# Reading a nanobody's interface with an RNA 2',3'-cyclic phosphodiesterase

The starting design is a 117-residue nanobody (VHH) modeled against an RNA 2',3'-cyclic phosphodiesterase from an unclassified Candidatus Omnitrophota organism. The target sequence may be one domain of that protein.

Target: MLLVLHFTLMYSETLRTFIAIELSEELRQELRKLQQELKQSNIDAKWVKSENIHLTLKFLGNIDLNQIEQTKNILKETSRQVKPFHLHLSGVGAFPKLDYPRVLWVGVDEGENETTEIAKRLEEDLEKIGFQKENRPFSPHLTLARIHGSKNKDKLKSLIQQTTFISKNKTYVDKVTLFKSTLTPKGSIYNIIHQQPLFIV

Starting design: QVQLVESGGGLVQPGGSLRLSCAASRSISGGYEVGWYRQAPGKERESVASHLDGDPAYYADSVKGRFTISRDNAKNTVYLQMNSLKPEDTAVYYCTTLNITRLPASWGQGTQVTVSS

Modelled complex:
Amino acid sequence: MLLVLHFTLMYSETLRTFIAIELSEELRQELRKLQQELKQSNIDAKWVKSENIHLTLKFLGNIDLNQIEQTKNILKETSRQVKPFHLHLSGVGAFPKLDYPRVLWVGVDEGENETTEIAKRLEEDLEKIGFQKENRPFSPHLTLARIHGSKNKDKLKSLIQQTTFISKNKTYVDKVTLFKSTLTPKGSIYNIIHQQPLFIV
Amino acid sequence: QVQLVESGGGLVQPGGSLRLSCAASRSISGGYEVGWYRQAPGKERESVASHLDGDPAYYADSVKGRFTISRDNAKNTVYLQMNSLKPEDTAVYYCTTLNITRLPASWGQGTQVTVSS
């Protein structure tokens, strides 16, 4: 009885995971200032803690320990195909539209091609281990907030339209990271499962 | 490329209940935010409920305590349980999915809900 219960708990354990590129502290500070400006709209939103802002490459969802190990191996292979690069941020907007926003984002200009290539390779290799491949184009961006309603959406729209965001700093991207996400009453906590260095020339 | 088909709409008296279903043609796990929007005649489309897998659900103030969003990832199906319906809930209800790394968002064709005596 005890052994069967223990095996069942181990077999059913999953972690909510995603693959992302981390930002430098300097870029996180710039994004924190941008968030404070946009918060003046009083939009009803859940704001991403600035230490949690990242460039998501792939959401994996709830995966088990075996899938985690397979993903680490895929990250190792993908990293051999892409050299380190610089990431520069530009632009502020909302998905799906500024008129009924759900997600506030910051865009990527320098590093867009490299991040897209990594995302494409991950889709191909993750499909081989059973993850459904996304065929739509990858949209590199960083999430600032998730919007919960329409209160003050016109004030937010006006602030975004008046805002020109171009980051002063760049991030040197030399690794790709597998995170687990845990929801707590104080918000999401991200823990690193694995950091994979990119190929160094 | 996610196709969404809503069902379960219809005519119901005030105080009644309906359960809307939304069948997705592909997996909706792993970073998909699912949601229900509605649009009444002459009004803008508005968010009713949304759920990001692994997070708490969000509800518009006008439906809190009456509506419940849920999903069954194994069946690729999203549900909206609507209780204590009011005439002001009359609208076309749309299912939507959004994976923020992959645009555009997907929308269903809508299902009519009419609350009248």
């Amino acid at each position: 009885m005890l052994l069967v219960l223990h095996f069942t708990l181990m077999y059913s354990e999953t972690l909510r995971t995603f693959i992302a590129i981390e930002l430098s502290e300097e870029l996180r500070q710039e994004l924190r200032k941008l968030q404070q400006e946009l918060k003046q709209s009083n939009i009803d939103a859940k704001w991403v803690k600035s230490e949690n802002i990242h460039l998501t490459l792939k959401f994996l969802g709830n995966i088990d320990l075996n899938q985690i190990e397979q993903t680490k191996n895929i990250l190792k292979e993908t990293s051999r195909q892409v050299k380190p690069f610089h990431l520069h941020l530009s632009g502020v907007g909302a998905f799906p539209k500024l008129d009924y926003p759900r997600v506030l984002w910051v865009g990527v200009d320098e590093g867009e091609n490299e991040t897209t290539e990594i995302a494409k390779r991950l889709e191909e290799d993750l499909e081989k281990i059973g993850f459904q491949k996304e065929n739509r184009p990858f949209s590199p961006h960083l999430t600032l907030a998730r919007i919960h309603g329409s209160k003050n959406k016109d004030k937010l729209k006006s602030l975004i339209q008046q805002t020109t965001f171009i980051s002063k700093n760049k991030t040197y991207v030399d690794k790709v990271t597998l995170f687990k996400s845990t929801l707590t009453p104080k918000g999401s906590i991200y823990n690193i499962i694995h950091q994979q260095p990119l190929f160094i020339v | 490329q996610v196709q969404l088909v809503e069902s379960g709409g219809g005519l119901v008296q005030p105080g009644g209940s309906l359960r809307l279903s939304c069948a997705a043609s592909r997996s909706i796990s792993g970073g998909y935010e699912v949601g229900w929007y509605r649009q009444a005649p002459g009004k803008e489309r508005e968010s009713v409920a949304s759920h990001l897998d692994g997070d708490p659900a969000y509800y518009a103030d006008s439906v809190k305590g009456r509506f419940t969003i849920s999903r069954d990832n194994a069946k690729n199906t999203v549900y909206l349980q609507m209780n204590s319906l009011k005439p002001e809930d009359t609208a076309v209800y749309y299912c939507t999915t959004l994976n923020i790394t992959r645009l555009p968002a997907s929308w269903g064709q809508g299902t009519q809900v009419t609350v009248s005596s």

All structures here are computed, so read every effect on binding as a prediction and never as a measurement. Numbering runs sequentially along each chain and follows no antibody scheme.

The binder's CDR1 lies along the target loop from Gln132 to Arg136, and its Glu33 pairs with target Arg102 and Arg146. CDR2 meets target Arg16, Arg146, His148 and Leu183. CDR3 rests against target Phe59, Phe95, Phe138 and His141, while framework Glu44 forms a salt bridge with target Lys153. Each variant is made from the best design so far, called the reference, and compared with it.

## 1. G54M

The binder with G54M is predicted to bind about as well as the reference. In CDR2, Gly54 only grazes target Arg16 and Leu183, whereas methionine packs against Arg16. Elsewhere, binder Glu33 loses its salt bridge to target Arg146, and CDR3 gains hydrogen bonds to target Glu134 and Arg136. The exchange brings no net benefit, so the starting design remains the reference.

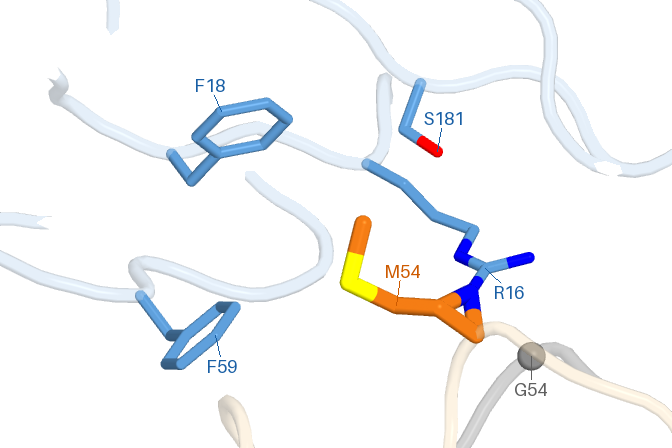
G54M near target Arg16, Phe18, Phe59 and Ser181, with the old side chain gray, the new one orange and target residues blue. Each close-up shows one of several predicted models, with close polar atoms joined by dashes; the text goes by what most predictions agree on, which may be fewer bonds.

## 2. S27A

S27A versus the reference, in predicted binding: a tie. This CDR1 residue hydrogen-bonds to target Gln132 through its backbone, which alanine does equally well. The serine hydroxyl appears dispensable, but the substitution is not kept.

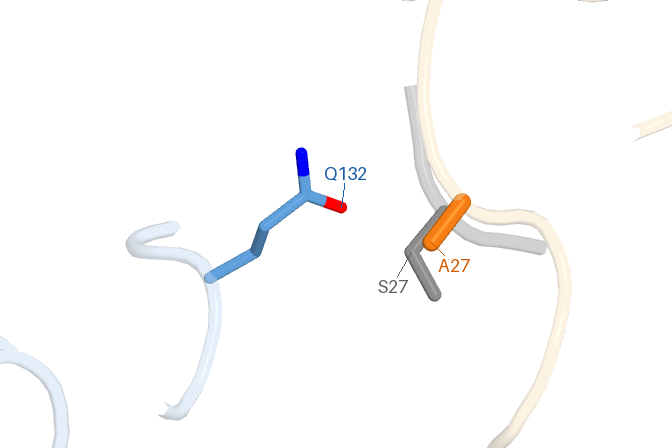
S27A beside target Gln132.

## 3. Y58N/T101G/L103Y

For the binder in complex with the target, Y58N/T101G/L103Y is predicted to reduce affinity. In CDR2, Asn58 still packs on target His148 and adds a hydrogen bond to it. In CDR3, glycine gives up Thr101's packing on target Thr56 and Phe138 and its backbone hydrogen bond with Ser139. Tyr103 leaves the leucine's place on target Phe95 and Ser139 for Glu134 and Arg136 through Phe138. Disturbed CDR3 packing is a plausible cause, though the substitutions are not separated here. The reference stands.

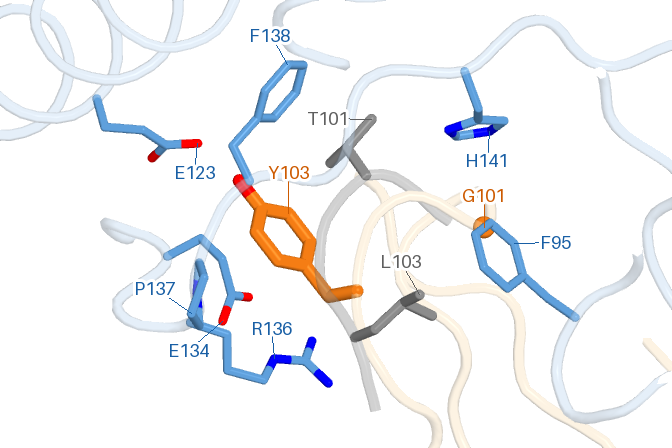
L103Y and T101G among target Phe95, Glu134, Arg136, Phe138 and His141.

## 4. T101V/R102Q/A105E

Next is T101V/R102Q/A105E, all in CDR3. Predicted call: it enhances binding. Val101 retains packing on target Phe138. Gln102 stays against target Glu134 and Phe138 but lacks the arginine's salt bridge to Glu123. Ala105 hardly reaches target Pro96, whereas Glu105 packs on Phe95 and Pro96 and pairs with target Arg102.

That target arginine changes partners, losing its bonds to binder Glu33 and Ser50 and gaining one to Thr96. Binder Asp55 also gains a salt bridge to target Arg146. Trading a positive charge for a negative one near these arginines may help, but the credit belongs to the whole set, which becomes the new reference.

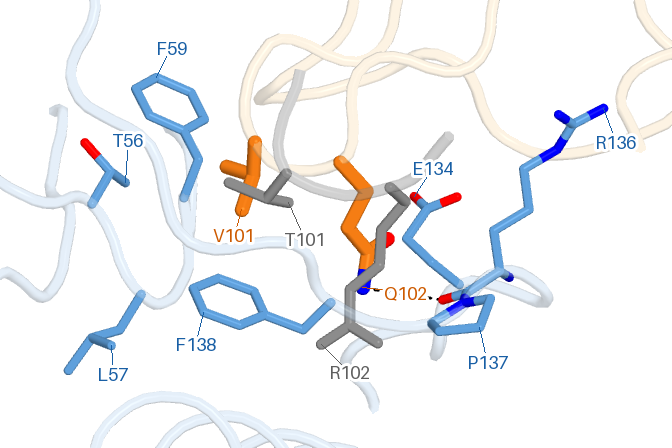
R102Q and T101V near target Thr56, Phe59, Glu134, Arg136 and Phe138.

## 5. G30S

The binder with G30S is predicted to be on a par with the reference. Glycine and serine at this CDR1 position both just brush the target around Phe59 and Gly61. The hydroxyl finds no steady partner, and Gly30 stays.

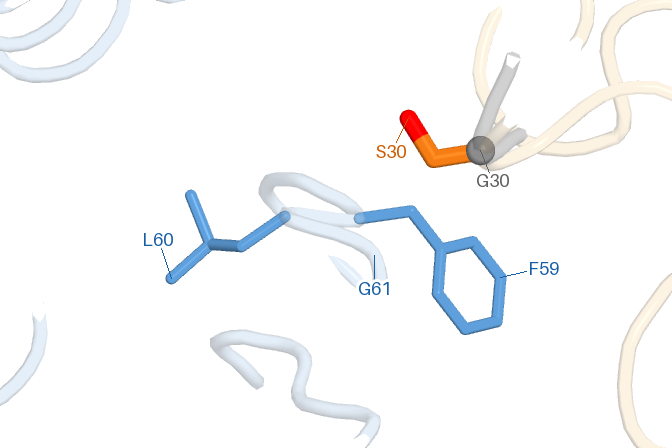
G30S beside target Phe59, Leu60 and Gly61.

## 6. Y32R/L52I/N99H

Y32R/L52I/N99H versus the reference, in predicted binding: a large advantage to the reference. In CDR1, Arg32 turns the tyrosine's hydrogen bond to target Glu134 into a salt bridge. In CDR3, His99 preserves the asparagine's contacts with the same glutamate. In CDR2, Ile52 loses the leucine's packing on target Arg146, and binder Glu33 switches from that arginine to target Arg102.

Isoleucine branches close to the backbone and may fit poorly here, although no substitution can be blamed alone. A new salt bridge is no guarantee of a better design, and the set is dropped.

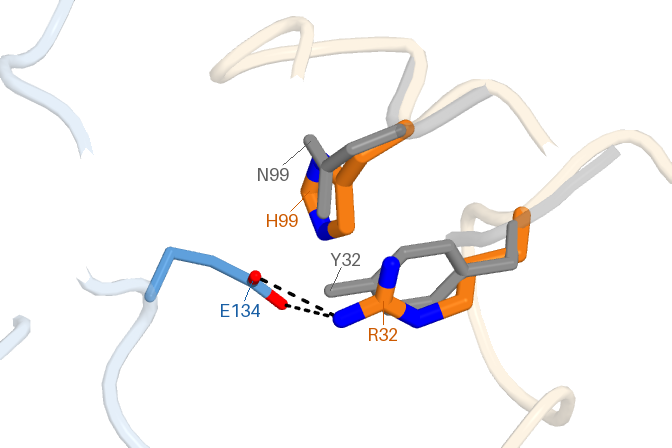
N99H and Y32R around target Glu134.

## 7. S50T/L52M/D53S

In the complex, the CDR2 set S50T/L52M/D53S is predicted to be affinity-neutral. Thr50, like serine, scarcely contacts target His148. Flexible Met52 maintains the packing on target Arg146, and Ser53 keeps the backbone hydrogen bond to target Arg16. These preserved roles may explain the tie, despite lost contacts with target Gln132 and Phe59 elsewhere. The reference is unchanged.

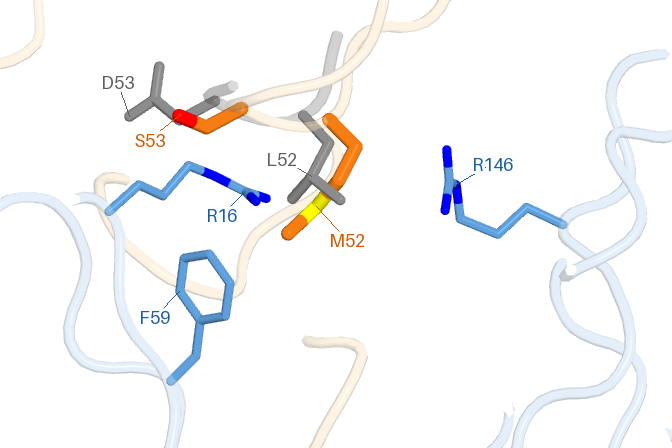
L52M and D53S near target Arg16, Phe59 and Arg146.

## 8. S50N/D53G/Y58F

Consider S50N/D53G/Y58F, again in CDR2. Predicted call: it reduces binding. Asn50 gains a hydrogen bond to the backbone of target His148, Phe58 still packs on that histidine, and Gly53 retains the backbone bond to target Arg16. These local contacts do not explain the decline. Binder Glu33 again trades target Arg146 for Arg102, which may signal a less favorable seating. The set is not kept.

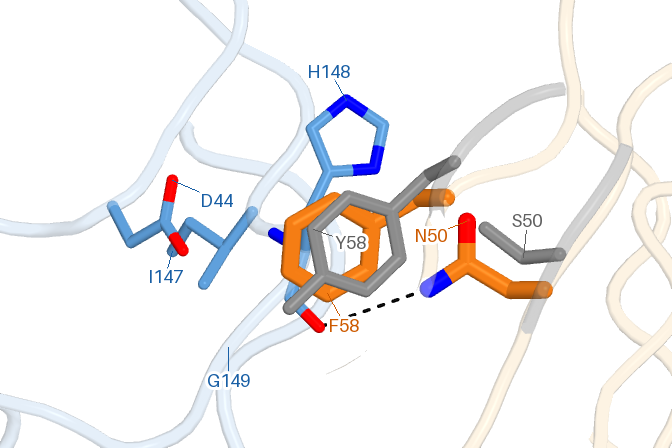
Y58F and S50N near target Asp44, Ile147, His148 and Gly149.

## 9. S27Y/L52Q/L103I

The binder with S27Y/L52Q/L103I is predicted to bind more weakly than the reference. Tyr27 loses the backbone hydrogen bond to target Gln132, while Gln52 packs on target Arg146 and adds a hydrogen bond. In the reference, binder Leu103 nestles against target Phe95, Val103 and His141, but isoleucine reaches only Phe95. Binder Glu33 also leaves target Arg146. A poorer fit at position 103 could contribute, since equally hydrophobic residues can differ in shape. The reference holds.

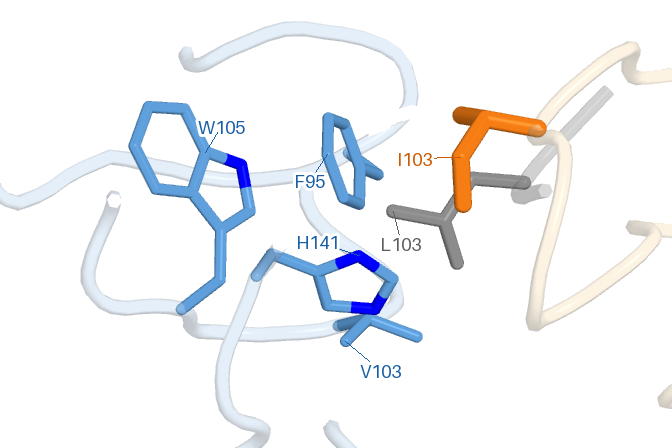
L103I among target Phe95, Val103, Trp105 and His141.

## 10. S27I/Y32D/E33F

S27I/Y32D/E33F versus the reference, in predicted binding: neither has the edge. Ile27 and Asp32 make no steady target contact, giving up hydrogen bonds to Gln132 and Glu134. Phe33 replaces the salt bridge to target Arg146 with packing on Arg146 and Val103.

The pose also shifts. Binder Ile28 and Tyr37 gain packing on target Phe59 and Tyr100, while contacts with target Lys153 and Leu183 disappear. The tie may therefore reflect a different fit with compensating contacts. These CDR1 substitutions are left behind.

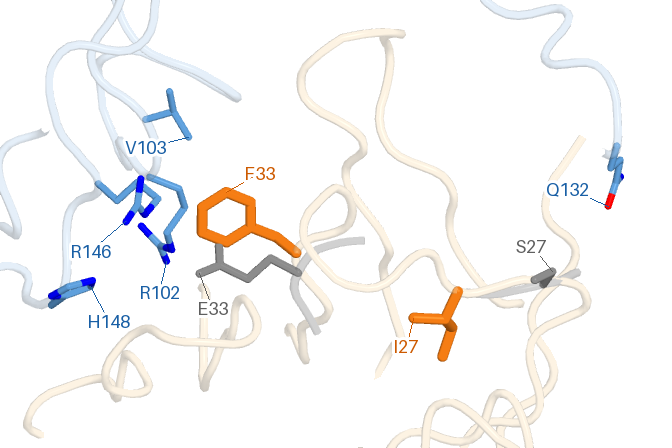
E33F and S27I with target Arg102, Val103, Gln132, Arg146 and His148.

## 11. Y58F

For the bound nanobody, Y58F alone is predicted to leave affinity about the same. Phenylalanine keeps the packing on target His148 and also touches Lys46. The hydroxyl seems unnecessary, which points toward the other substitutions, or their combination, as the trouble in variant 8. Tyr58 stays.

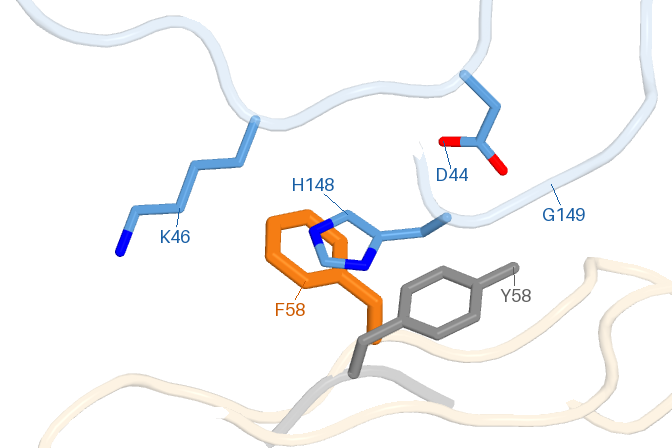
Y58F near target Asp44, Lys46, His148 and Gly149.

## 12. P56W

Now take P56W, in CDR2. Predicted call: it enhances binding. Proline packs only on target Leu183. Tryptophan extends across Leu183, Thr184 and Pro185 and hydrogen-bonds to the Thr184 backbone. Its broad ring, with a hydrogen-bond donor on one edge, appears well suited to a loop offering both nonpolar surface and exposed backbone. This variant becomes the reference.

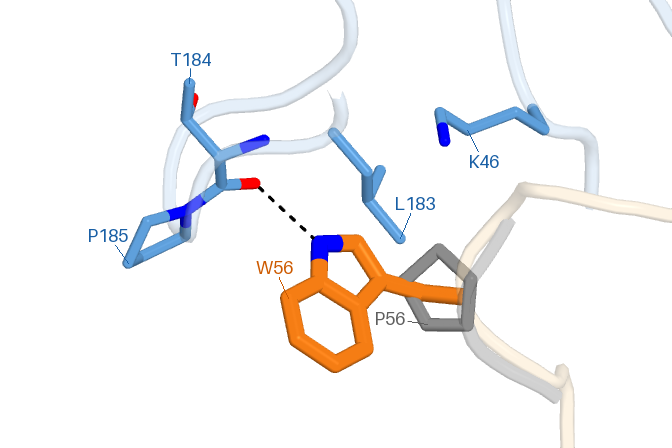
P56W with target Lys46, Leu183, Thr184 and Pro185.

## 13. L103E

The binder with L103E is predicted to bind far more weakly than the reference. Glutamate loses the leucine's packing on target Phe95, Val103 and His141 and sits close to the like charge of target Glu134. Binder Glu105 also comes away from target Phe95. Lost hydrophobic contact and charge repulsion probably act together. This single substitution supports the suspicion about position 103 from variants 3 and 9, and leucine is retained.

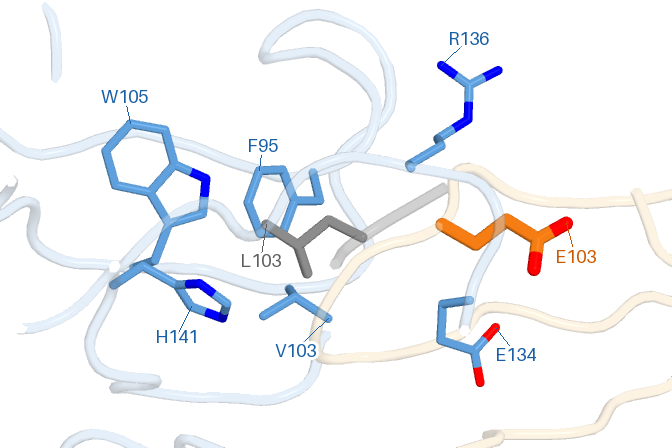
L103E with target Phe95, Val103, Glu134, Arg136 and His141.

## 14. L98I

L98I versus the reference, in predicted binding: a draw. Both side chains pack on target Phe95 and Arg102, so this CDR3 site seems to accept either branching pattern. Leu98 remains.

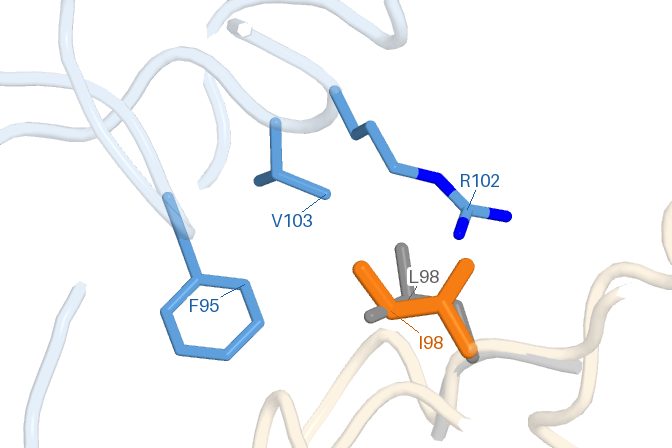
L98I against target Phe95, Arg102 and Val103.

## 15. S50D

In the complex, S50D is predicted to reduce affinity sharply. Ser50 makes only glancing contact with target His148, while aspartate forms a salt bridge with target Arg102. However, binder Ser47 and Trp56 lose their hydrogen bonds to the backbones of target His148 and Thr184, and binder Asp55 loses its salt bridge to target Arg146. The new pairing may pull CDR2 out of position. Serine stays.

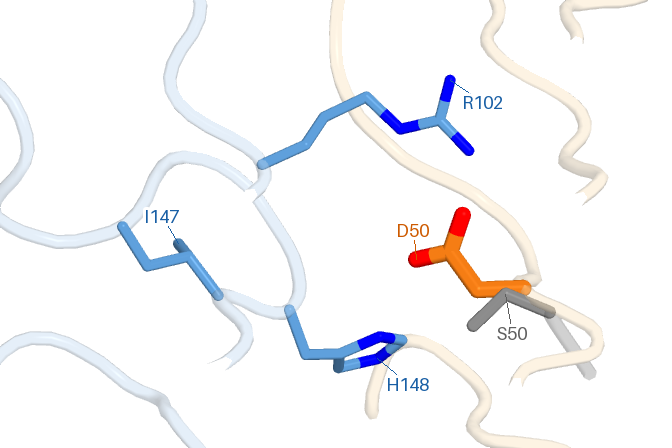
S50D near target Arg102, Ile147 and His148.

## 16. P104E

The next variant is P104E, in CDR3. Predicted call: it enhances binding. Like proline, glutamate packs on target Arg136, although it brings a like charge near target Glu134. Elsewhere, binder Asp53 gains a salt bridge to target Arg16, Leu98 packs on target Val103, and Gln102 packs on target Arg136.

The contacts of binder Glu104 alone do not explain the gain. Removing proline's backbone constraint may let CDR3 settle better, and the nearby arginine may offset the repulsion. This variant is the new reference.

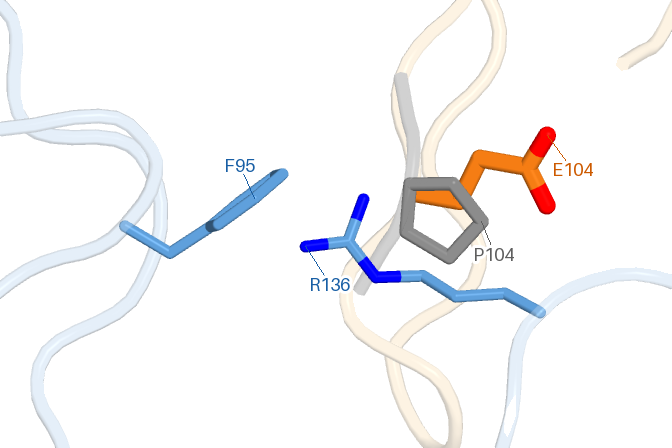
P104E near target Phe95 and Arg136.

## 17. G30P

The binder with G30P is predicted to match the reference in binding. Here Gly30 makes a backbone hydrogen bond to target Arg16. Proline exchanges it for packing on target Phe59, Leu60 and Gly61. The trade appears even, and glycine is kept.

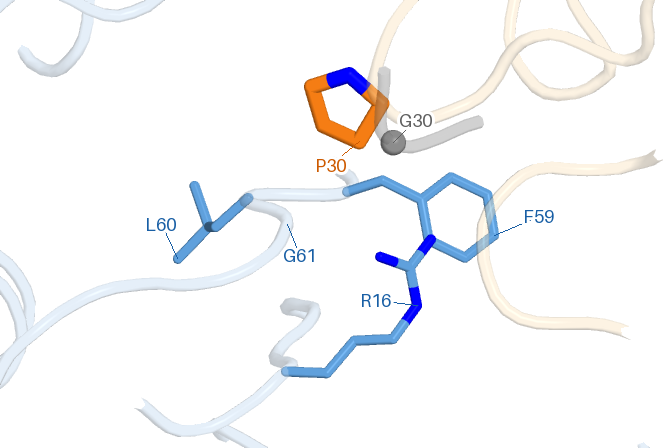
G30P with target Arg16, Phe59, Leu60 and Gly61.

## 18. Y58N

Y58N versus the reference, in predicted binding: a tie. Tyr58 now hydrogen-bonds to target Asp44 and packs on Asp44 and His148, whereas asparagine keeps only the His148 packing. Even the ring seems optional, which makes the CDR3 substitutions the likelier cause of the decline in variant 3. The reference is unchanged.

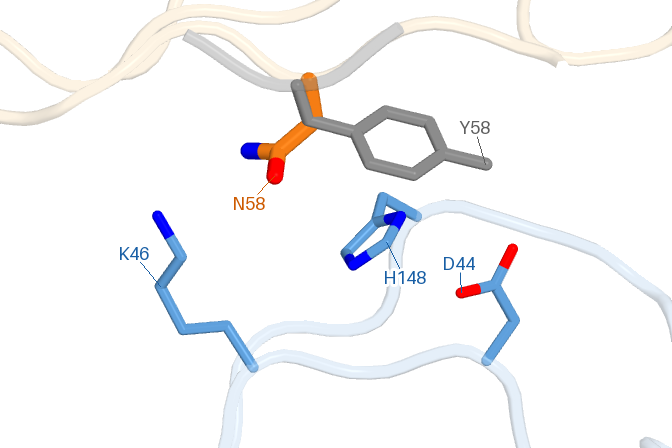
Y58N near target Asp44, Lys46 and His148.

## The resulting design

The best design overall is variant 16, carrying P56W/T101V/R102Q/P104E/A105E. It is predicted to bind far better than the start, and its interface is modeled with confidence.

Final design: QVQLVESGGGLVQPGGSLRLSCAASRSISGGYEVGWYRQAPGKERESVASHLDGDWAYYADSVKGRFTISRDNAKNTVYLQMNSLKPEDTAVYYCTTLNIVQLEESWGQGTQVTVSS

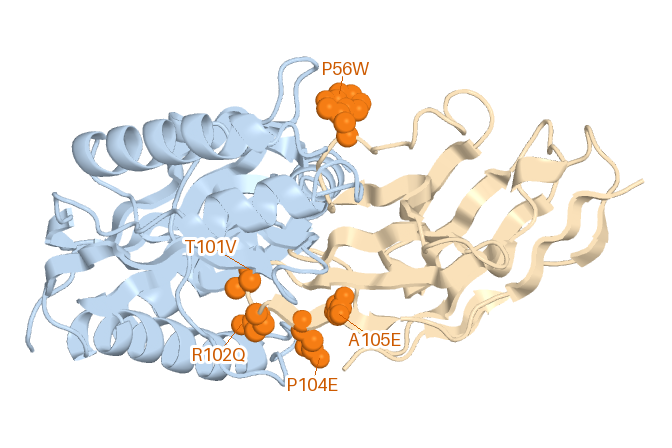
The whole final complex, with the target pale blue, the binder pale orange and side chains that differ from the start as orange spheres.

## What this target wants from a binder

The predictions favor a hydrophobic CDR3 center. Binder Leu103 fits target Phe95, Val103 and His141, flanked by Leu98 on Phe95 and by Ile100 and Val101 on Phe59. Position 98 also accepts isoleucine, but every variant replacing Leu103 fares worse. In CDR2, they favor tryptophan at 56 to cover target Leu183 through Pro185, and leucine or methionine at 52 against target Arg146.

Around that center, they favor well-placed acids: binder Glu105 at target Arg102, Glu104 beside Arg136, Asp53 at Arg16, and Glu33 and Asp55 at Arg146. Of these, only Glu104 is shown to help on its own, while Glu105 arrives together with Val101 and Gln102. Binder positions 27, 30, 54 and 58 tolerate the single substitutions tried.

The models argue against an acid at binder position 103 or 50, and position 50 appears best kept small and neutral, as serine or threonine. Above all, they favor substitutions that add contact while preserving the surrounding interface, since a new salt bridge can cost more than it brings.